Researcher: The target is an anti-sigma factor antagonist from Sphaerisporangium, possibly one domain of it: MGHSLHRPAEKLLGGKGCTSMPASQHGPHVEIRVERLEHCTVLRVLGELDFQGTPMFYAHIDGAWASDQGGPRLVIDLHEMRFCDSAGLGALVYAFNQVTSAKGRLLLAAVPVHLRRRMRISGLERHLESRETVEQAVNELCEP

The starting nanobody, numbered sequentially along its chain, is: EVQLVESGGGLVQAGGSLRLSCVASGITLSDQVLAWYRQPPGNERDWVATIFGDLSFYADSVKGRFTVSRDNAKNTLYLQMNSLEPEDTATYYCWDENYDIWGQGTLVTVSS

Backbone model:
Amino acid sequence: MGHSLHRPAEKLLGGKGCTSMPASQHGPHVEIRVERLEHCTVLRVLGELDFQGTPMFYAHIDGAWASDQGGPRLVIDLHEMRFCDSAGLGALVYAFNQVTSAKGRLLLAAVPVHLRRRMRISGLERHLESRETVEQAVNELCEP
Amino acid sequence: EVQLVESGGGLVQAGGSLRLSCVASGITLSDQVLAWYRQPPGNERDWVATIFGDLSFYADSVKGRFTVSRDNAKNTLYLQMNSLEPEDTATYYCWDENYDIWGQGTLVTVSS
């Protein structure tokens, strides 16, 4: 059941500016914390999801999936994300594409108001489904 | 100054094809979330398609008939419209998410 997903976002974003090396050389801009639950995975984004931070986010997307049957179930918790530019929105689109290509499901949690507006205007809101809290998203997505 | 300029609209018969262009100046499109919208006569502006790099998304009403693409060398966004229907008659706009700007639009009229 392996899925060897190619990362088109490296082509989309140019793949420049940041290696896969630790973010400690650039100071704390983004931190990704992964919590693996019985039927899903929660990725928590802390800080700034921008051009410098998106390579770290992509690495976690590519490697963070639970191997349960039925495809990945992923919650992205944004309540501690303090900044998200166009590269950051693109990273969320990348996550959606990777999860749905693997026949899984993605929910965003606690999307900041102005990011929700940008998602609505771009037509992405119907694809990037969200819930007000991480608990709501987990309750919905992580039930068997 | 940052500008988006749409072109390529016109009169086309049902079943025909048309390609719209949106040329950007003052920005580089390769890292932008971009969208096409349309406003039918007397109606609200409707979302048509969104592109980010090689990823694209479509409204159900145009899926399979329209293709959004980008030519980074020309700093241009395209909308290829095939199998046009009279319901596709509208003024078409491009939109740049990062700058929150719209073009002035290009009119497409699909005749029966």
């Amino acid at each position: 059941m392996g899925h060897s997903l190619h990362r088109p976002a490296e082509k989309l974003l140019g793949g420049k500016g940041c290696t896969s090396m630790p973010a400690s050389q650039h100071g704390p801009h983004v931190e990704i914390r992964v919590e693996r639950l019985e039927h899903c995975t929660v990725l928590r984004v802390l800080g700034e999801l921008d051009f410098q931070g998106t390579p770290m986010f992509y690495a976690h997307i590519d490697g963070a999936w639970a191997s349960d049957q039925g495809g990945p179930r992923l919650v992205i918790d944004l309540h501690e994300m303090r900044f998200c530019d166009s590269a950051g929105l693109g990273a969320l689109v990348y996550a959606f594409n990777q999860v749905t290509s693997a026949k899984g499901r993605l929910l965003l949690a606690a999307v900041p108001v102005h990011l929700r507006r940008r998602m609505r205007i771009s037509g992405l809101e119907r694809h990037l489904e969200s819930r007000e809290t991480v608990e709501q998203a987990v309750n919905e997505l992580c039930e068997p | 100054e940052v500008q988006l300029v749409e072109s390529g609209g016109g009169l086309v018969q049902a079943g025909g094809s048309l390609r719209l262009s949106c040329v950007a100046s003052g920005i580089t499109l390769s890292d932008q979330v971009l969208a096409w919208y349309r406003q039918p006569p007397g109606n609200e502006r409707d979302w048509v398609a969104t592109i980010f790099g090689d990823l694209s998304f479509y409204a159900d009403s145009v899926k399979g008939r329209f293709t959004v693409s980008r030519d980074n060398a020309k700093n241009t966004l395209y909308l290829q419209m095939n199998s046009l229907e009279p319901e596709d008659t509208a003024t078409y706009y491009c939109w740049d998410e990062n700058y929150d700007i719209w073009g002035q639009g290009t009119l497409v009229t699909v005749s029966s």

Modeller: All structures and outcomes here are computed predictions, untested by experiment.

Researcher: What does W95Q do in the binder's CDR3?

Modeller: Predicted affinity decreases sharply. Trp95 rests against target Ile121 and Ser122, whereas the glutamine variant has no reliable pose. The small, polar side chain probably cannot replace the ring's broad surface.

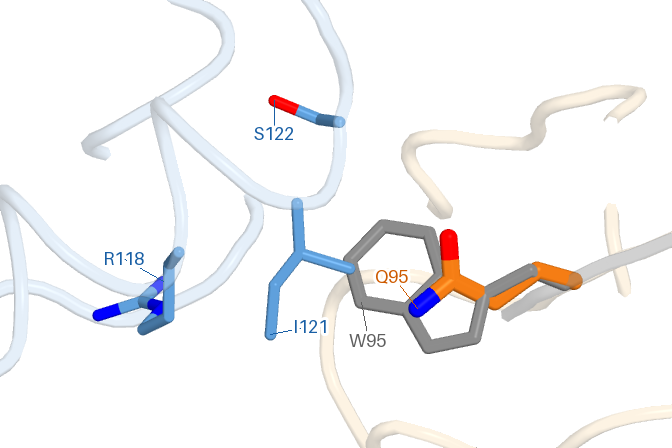
W95Q overlaid on the earlier pose near target Ile121 and Ser122, with the old side chain gray, the new orange and target residues blue. Throughout, dashed lines are the polar contacts of just the one model drawn; some don't hold up in repeat predictions, and the text doesn't count them.

Researcher: And G53K in CDR2 with E97Y in CDR3?

Modeller: The variant scores about level with the start, which remains the running best. Position 53 makes no lasting contact either way. Tyr97 gives up Glu97's salt bridge to target Arg118 and hydrogen bond to Ser86, but bonds to the target's Cys84 backbone and packs more widely. The pose shifts, and gains seem to offset losses.

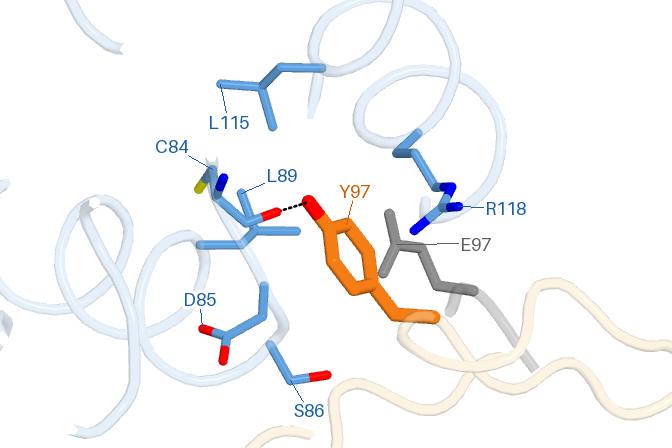
E97Y beside target Cys84, Ser86 and Arg118.

Researcher: What about L55I in CDR2?

Modeller: It scores far above the start and becomes the running best. Both side chains touch target Val93 and Asn97, so the contacts don't explain the gain. Isoleucine branches nearer the backbone and may fit this helical surface better.

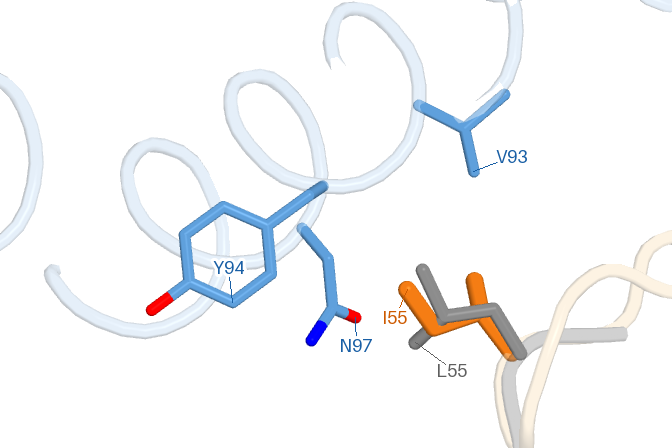
L55I near target Val93 and Asn97, with the old binder overlaid on the new pose.

Researcher: Keeping Ile55, what does E97R do?

Modeller: Predicted affinity decreases steeply. Glu97 pairs with target Arg118, and with arginine the binder finds no dependable placement. Repulsion between the positive charges is a likely cause.

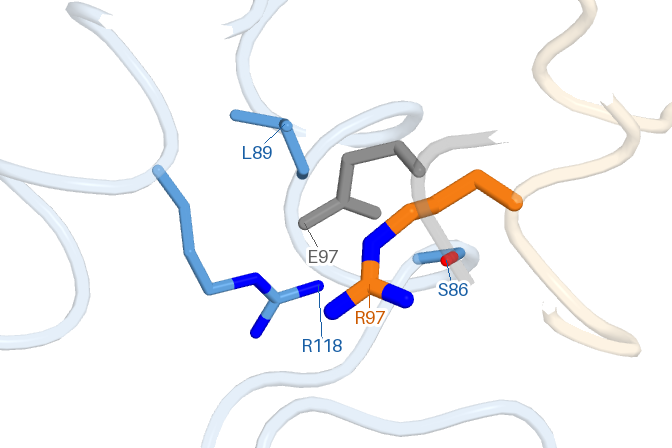
E97R beside target Ser86, Leu89 and Arg118.

Researcher: How about T50N with F57N, both in CDR2?

Modeller: That scores far below the running best. Thr50 hydrogen-bonds to the target's Ser122 backbone, while Phe57 nestles among target Val93, Phe96, Leu124 and His127. The new pose is uncertain. Asparagine probably suits that largely nonpolar patch poorly, though either swap could be responsible.

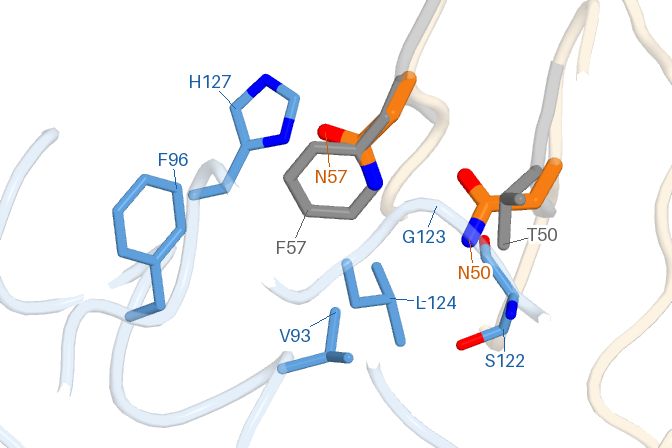
T50N and F57N overlaid on the earlier pose near target Phe96, Ser122 and Leu124.

Researcher: And F52I in CDR2 with Y99D in CDR3?

Modeller: There is a large decrease in predicted affinity. Ile52 keeps Phe52's contacts with target Gly90 and Val93 and adds Leu124, while position 99 has no stable partner before or after. Losses elsewhere may matter, including binder Val33's backbone hydrogen bond to target Ser86.

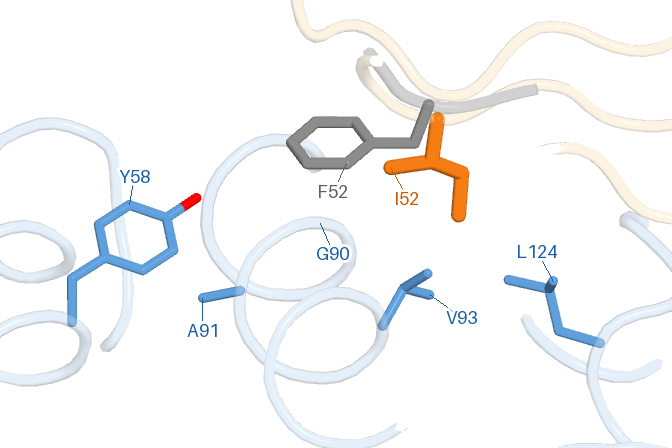
F52I near target Gly90, Val93 and Leu124.

Researcher: What happens with E97M and N98K in CDR3?

Modeller: The pair scores below the running best. Met97 still lies against target Ser86, Leu89 and Arg118, but without the hydrogen bond or salt bridge. Lys98 only grazes target Ser86, where Asn98 packs. Losing the polar bonds plausibly hurts, but neither swap is isolated.

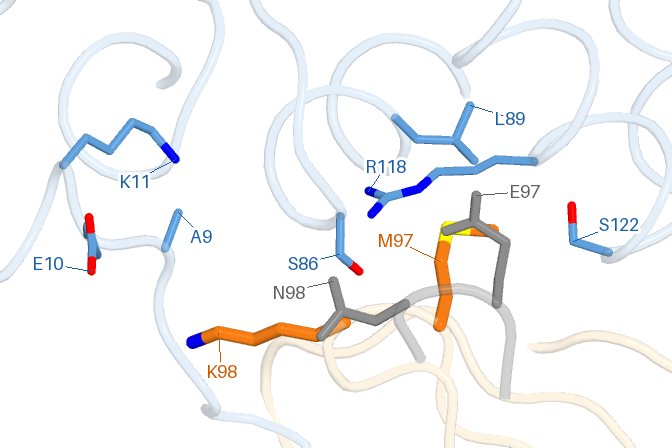
E97M and N98K near target Ser86, Leu89 and Arg118.

Researcher: And F52K with Y99E?

Modeller: Predicted affinity decreases. Lys52 preserves the contacts with target Gly90 and Val93, and Glu99, like the tyrosine, holds nothing consistently. Binder Val33 again loses its backbone bond to target Ser86, suggesting an indirect cost.

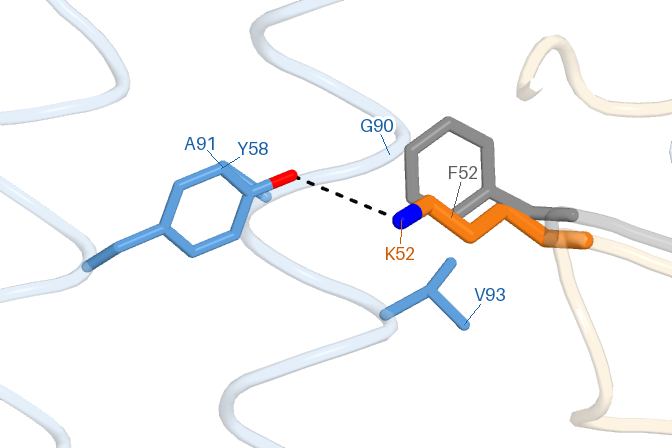
F52K near target Gly90 and Val93.

Researcher: What about Q32E in CDR1 with I55S?

Modeller: This variant scores far below the running best. Gln32 only brushes target Ser86, whereas Ile55 sits against target Val93 and Asn97. With both replaced, no convincing pose emerges. Serine may be too small and polar, though the added charge could contribute.

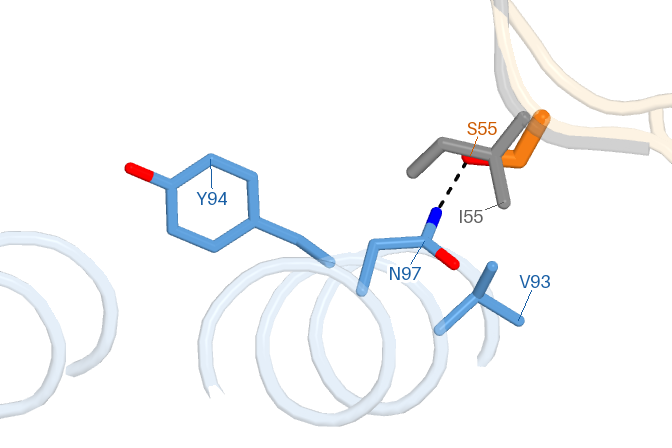
I55S near target Val93, Tyr94 and Asn97.

Researcher: How does T50I with F52V fare?

Modeller: Predicted affinity decreases greatly, and the binder cannot be placed reliably. Isoleucine lacks Thr50's hydroxyl for bonding to target Ser122, and valine offers less surface than Phe52 to target Gly90 and Val93. Either loss could matter.

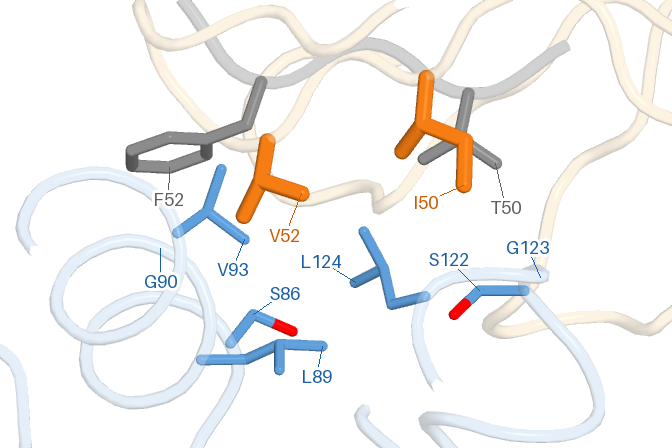
T50I and F52V near target Gly90, Val93 and Ser122.

Researcher: And F57M alone?

Modeller: It scores far below the running best. Phe57's seat among target Val93, Phe96, Leu124 and His127 gives way to an uncertain pose. Methionine is also nonpolar, so the ring's flat, rigid shape appears important.

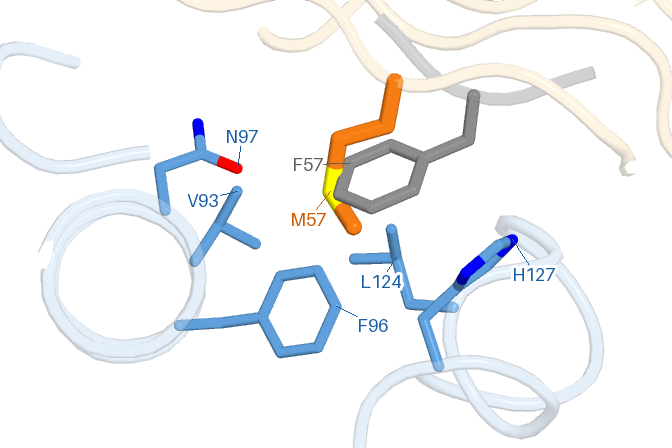
F57M near target Val93, Phe96, Leu124 and His127.

Researcher: What about V33I in CDR1 with N98A?

Modeller: Predicted affinity increases, making this the running best. Ile33 touches target Leu89 as valine does, and Ala98 has less contact with target Ser86 than asparagine. The pose shifts, and binder Thr50 leaves target Leu124. These contacts don't account for the gain.

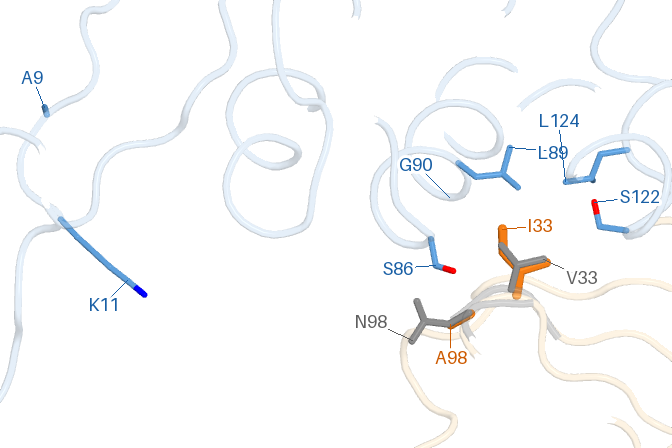
V33I and N98A near target Ser86 and Leu89.

Researcher: From there, what do I33P and F57Y do?

Modeller: They score far below the running best, with no trustworthy pose. Proline may distort the backbone where Ile33 meets target Leu89, or tyrosine's hydroxyl may fit poorly in Phe57's patch around target Phe96.

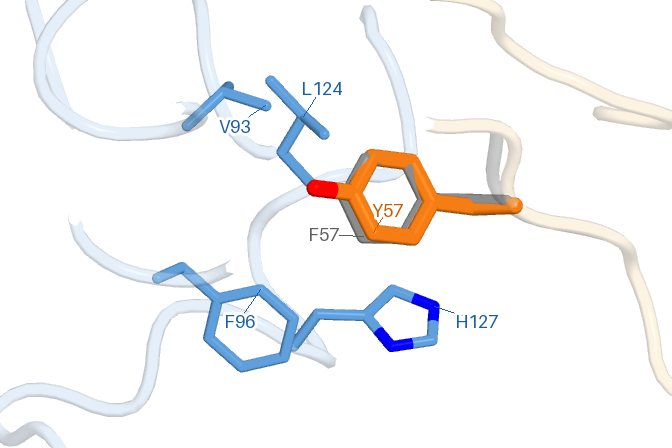
F57Y overlaid on the earlier pose near target Val93, Phe96, Leu124 and His127.

Researcher: And E97D with Y99A?

Modeller: This scores above the running best and replaces it. Asp97 keeps the bonds to target Ser86 and Arg118, while its packing moves from target Leu89 to Ser86. Position 99 remains unengaged. In a shifted pose, binder Ile33 gains a backbone bond to target Ser86, and framework Tyr37 settles against target Ile121. The shorter acid may allow a closer fit, although Ala99 could contribute.

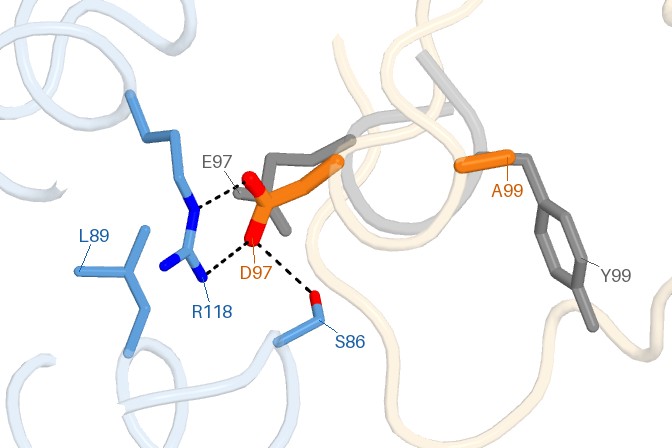
E97D and Y99A with target Ser86, Leu89 and Arg118.

Researcher: What about I33V with G53R?

Modeller: Predicted affinity increases, and both swaps join the running best. Arg53 reaches target Tyr58, where glycine has no lasting contact. The restored Val33 keeps its contacts with target Ser86 and Leu89 but drops Gly90 and Leu124. Arginine's reach may help, but its effect isn't separated from valine's.

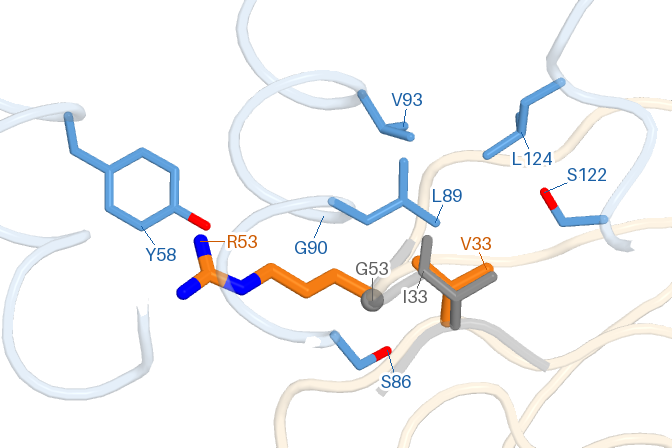
I33V and G53R near target Tyr58, Ser86 and Leu89.

Researcher: How does F52W compare?

Modeller: Predicted affinity is essentially unchanged, so Phe52 stays. Tryptophan keeps target Gly90 and Val93 and extends to Tyr58 and Tyr94. There seems to be room for a larger ring, without a clear benefit.

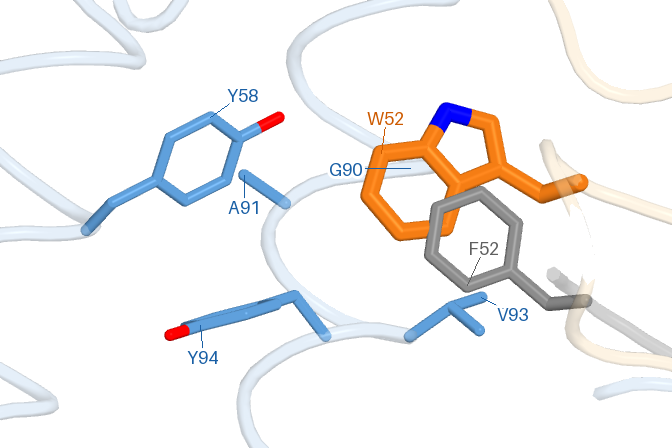
F52W near target Tyr58, Gly90, Val93 and Tyr94.

Researcher: And D31F in CDR1 with D100W in CDR3?

Modeller: That scores below the running best. Asp31 only skims the target, while Phe31 meets target Phe51. Trp100 trades Asp100's salt bridge with target Arg117 for packing against target Arg117, Arg118 and Ile121. Binder Trp47, Arg53 and Trp102 also lose contacts, so the added bulk may disrupt more than it supplies.

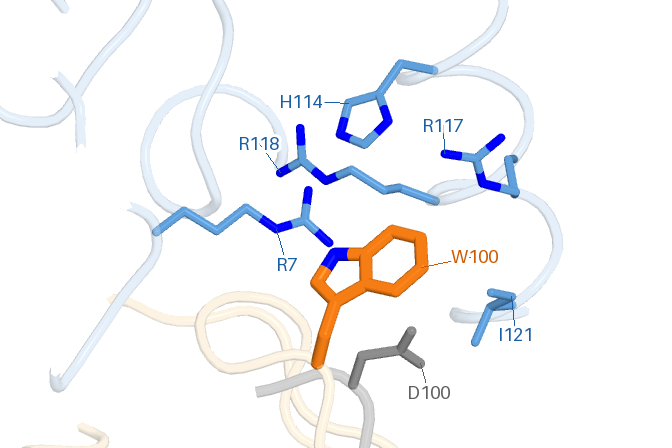
D100W near target Arg117, Arg118 and Ile121.

Researcher: Which design is best overall?

Modeller: The one carrying G53R, L55I, E97D, N98A and Y99A, which scores far above the start and has a confidently predicted interface: EVQLVESGGGLVQAGGSLRLSCVASGITLSDQVLAWYRQPPGNERDWVATIFRDISFYADSVKGRFTVSRDNAKNTLYLQMNSLEPEDTATYYCWDDAADIWGQGTLVTVSS

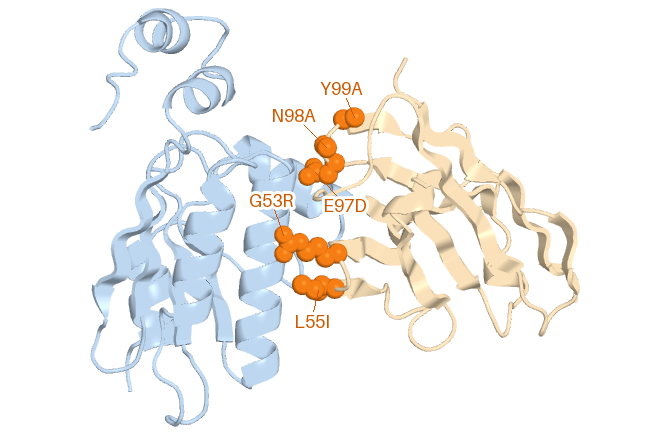
The whole final complex, with the target pale blue, the binder pale orange and side chains differing from the start as orange spheres.

Researcher: What does this target want from a binder?

Modeller: The predictions favor carefully shaped nonpolar side chains around target Val93: binder Phe57, Ile55 and an aromatic ring at 52. Along target Ile121 and Ser122, they favor keeping binder Trp95 for packing, with Tyr37, Trp47 and Thr50 hydrogen-bonding to the target backbone. Acids at binder positions 97 and 100 complement target Arg118 and Arg117, though Tyr97 is tolerated alongside Lys53. Valine or isoleucine at binder position 33 suits target Leu89, while support for binder Arg53, Asp97, Ala98 and Ala99 comes only from paired swaps.

They disfavor arginine at binder position 97, glutamine at 95 and every tested replacement for Phe57. With less certainty, they also argue against proline at 33, serine at 55, replacing Thr50, or adding bulk at the expense of Asp100's salt bridge.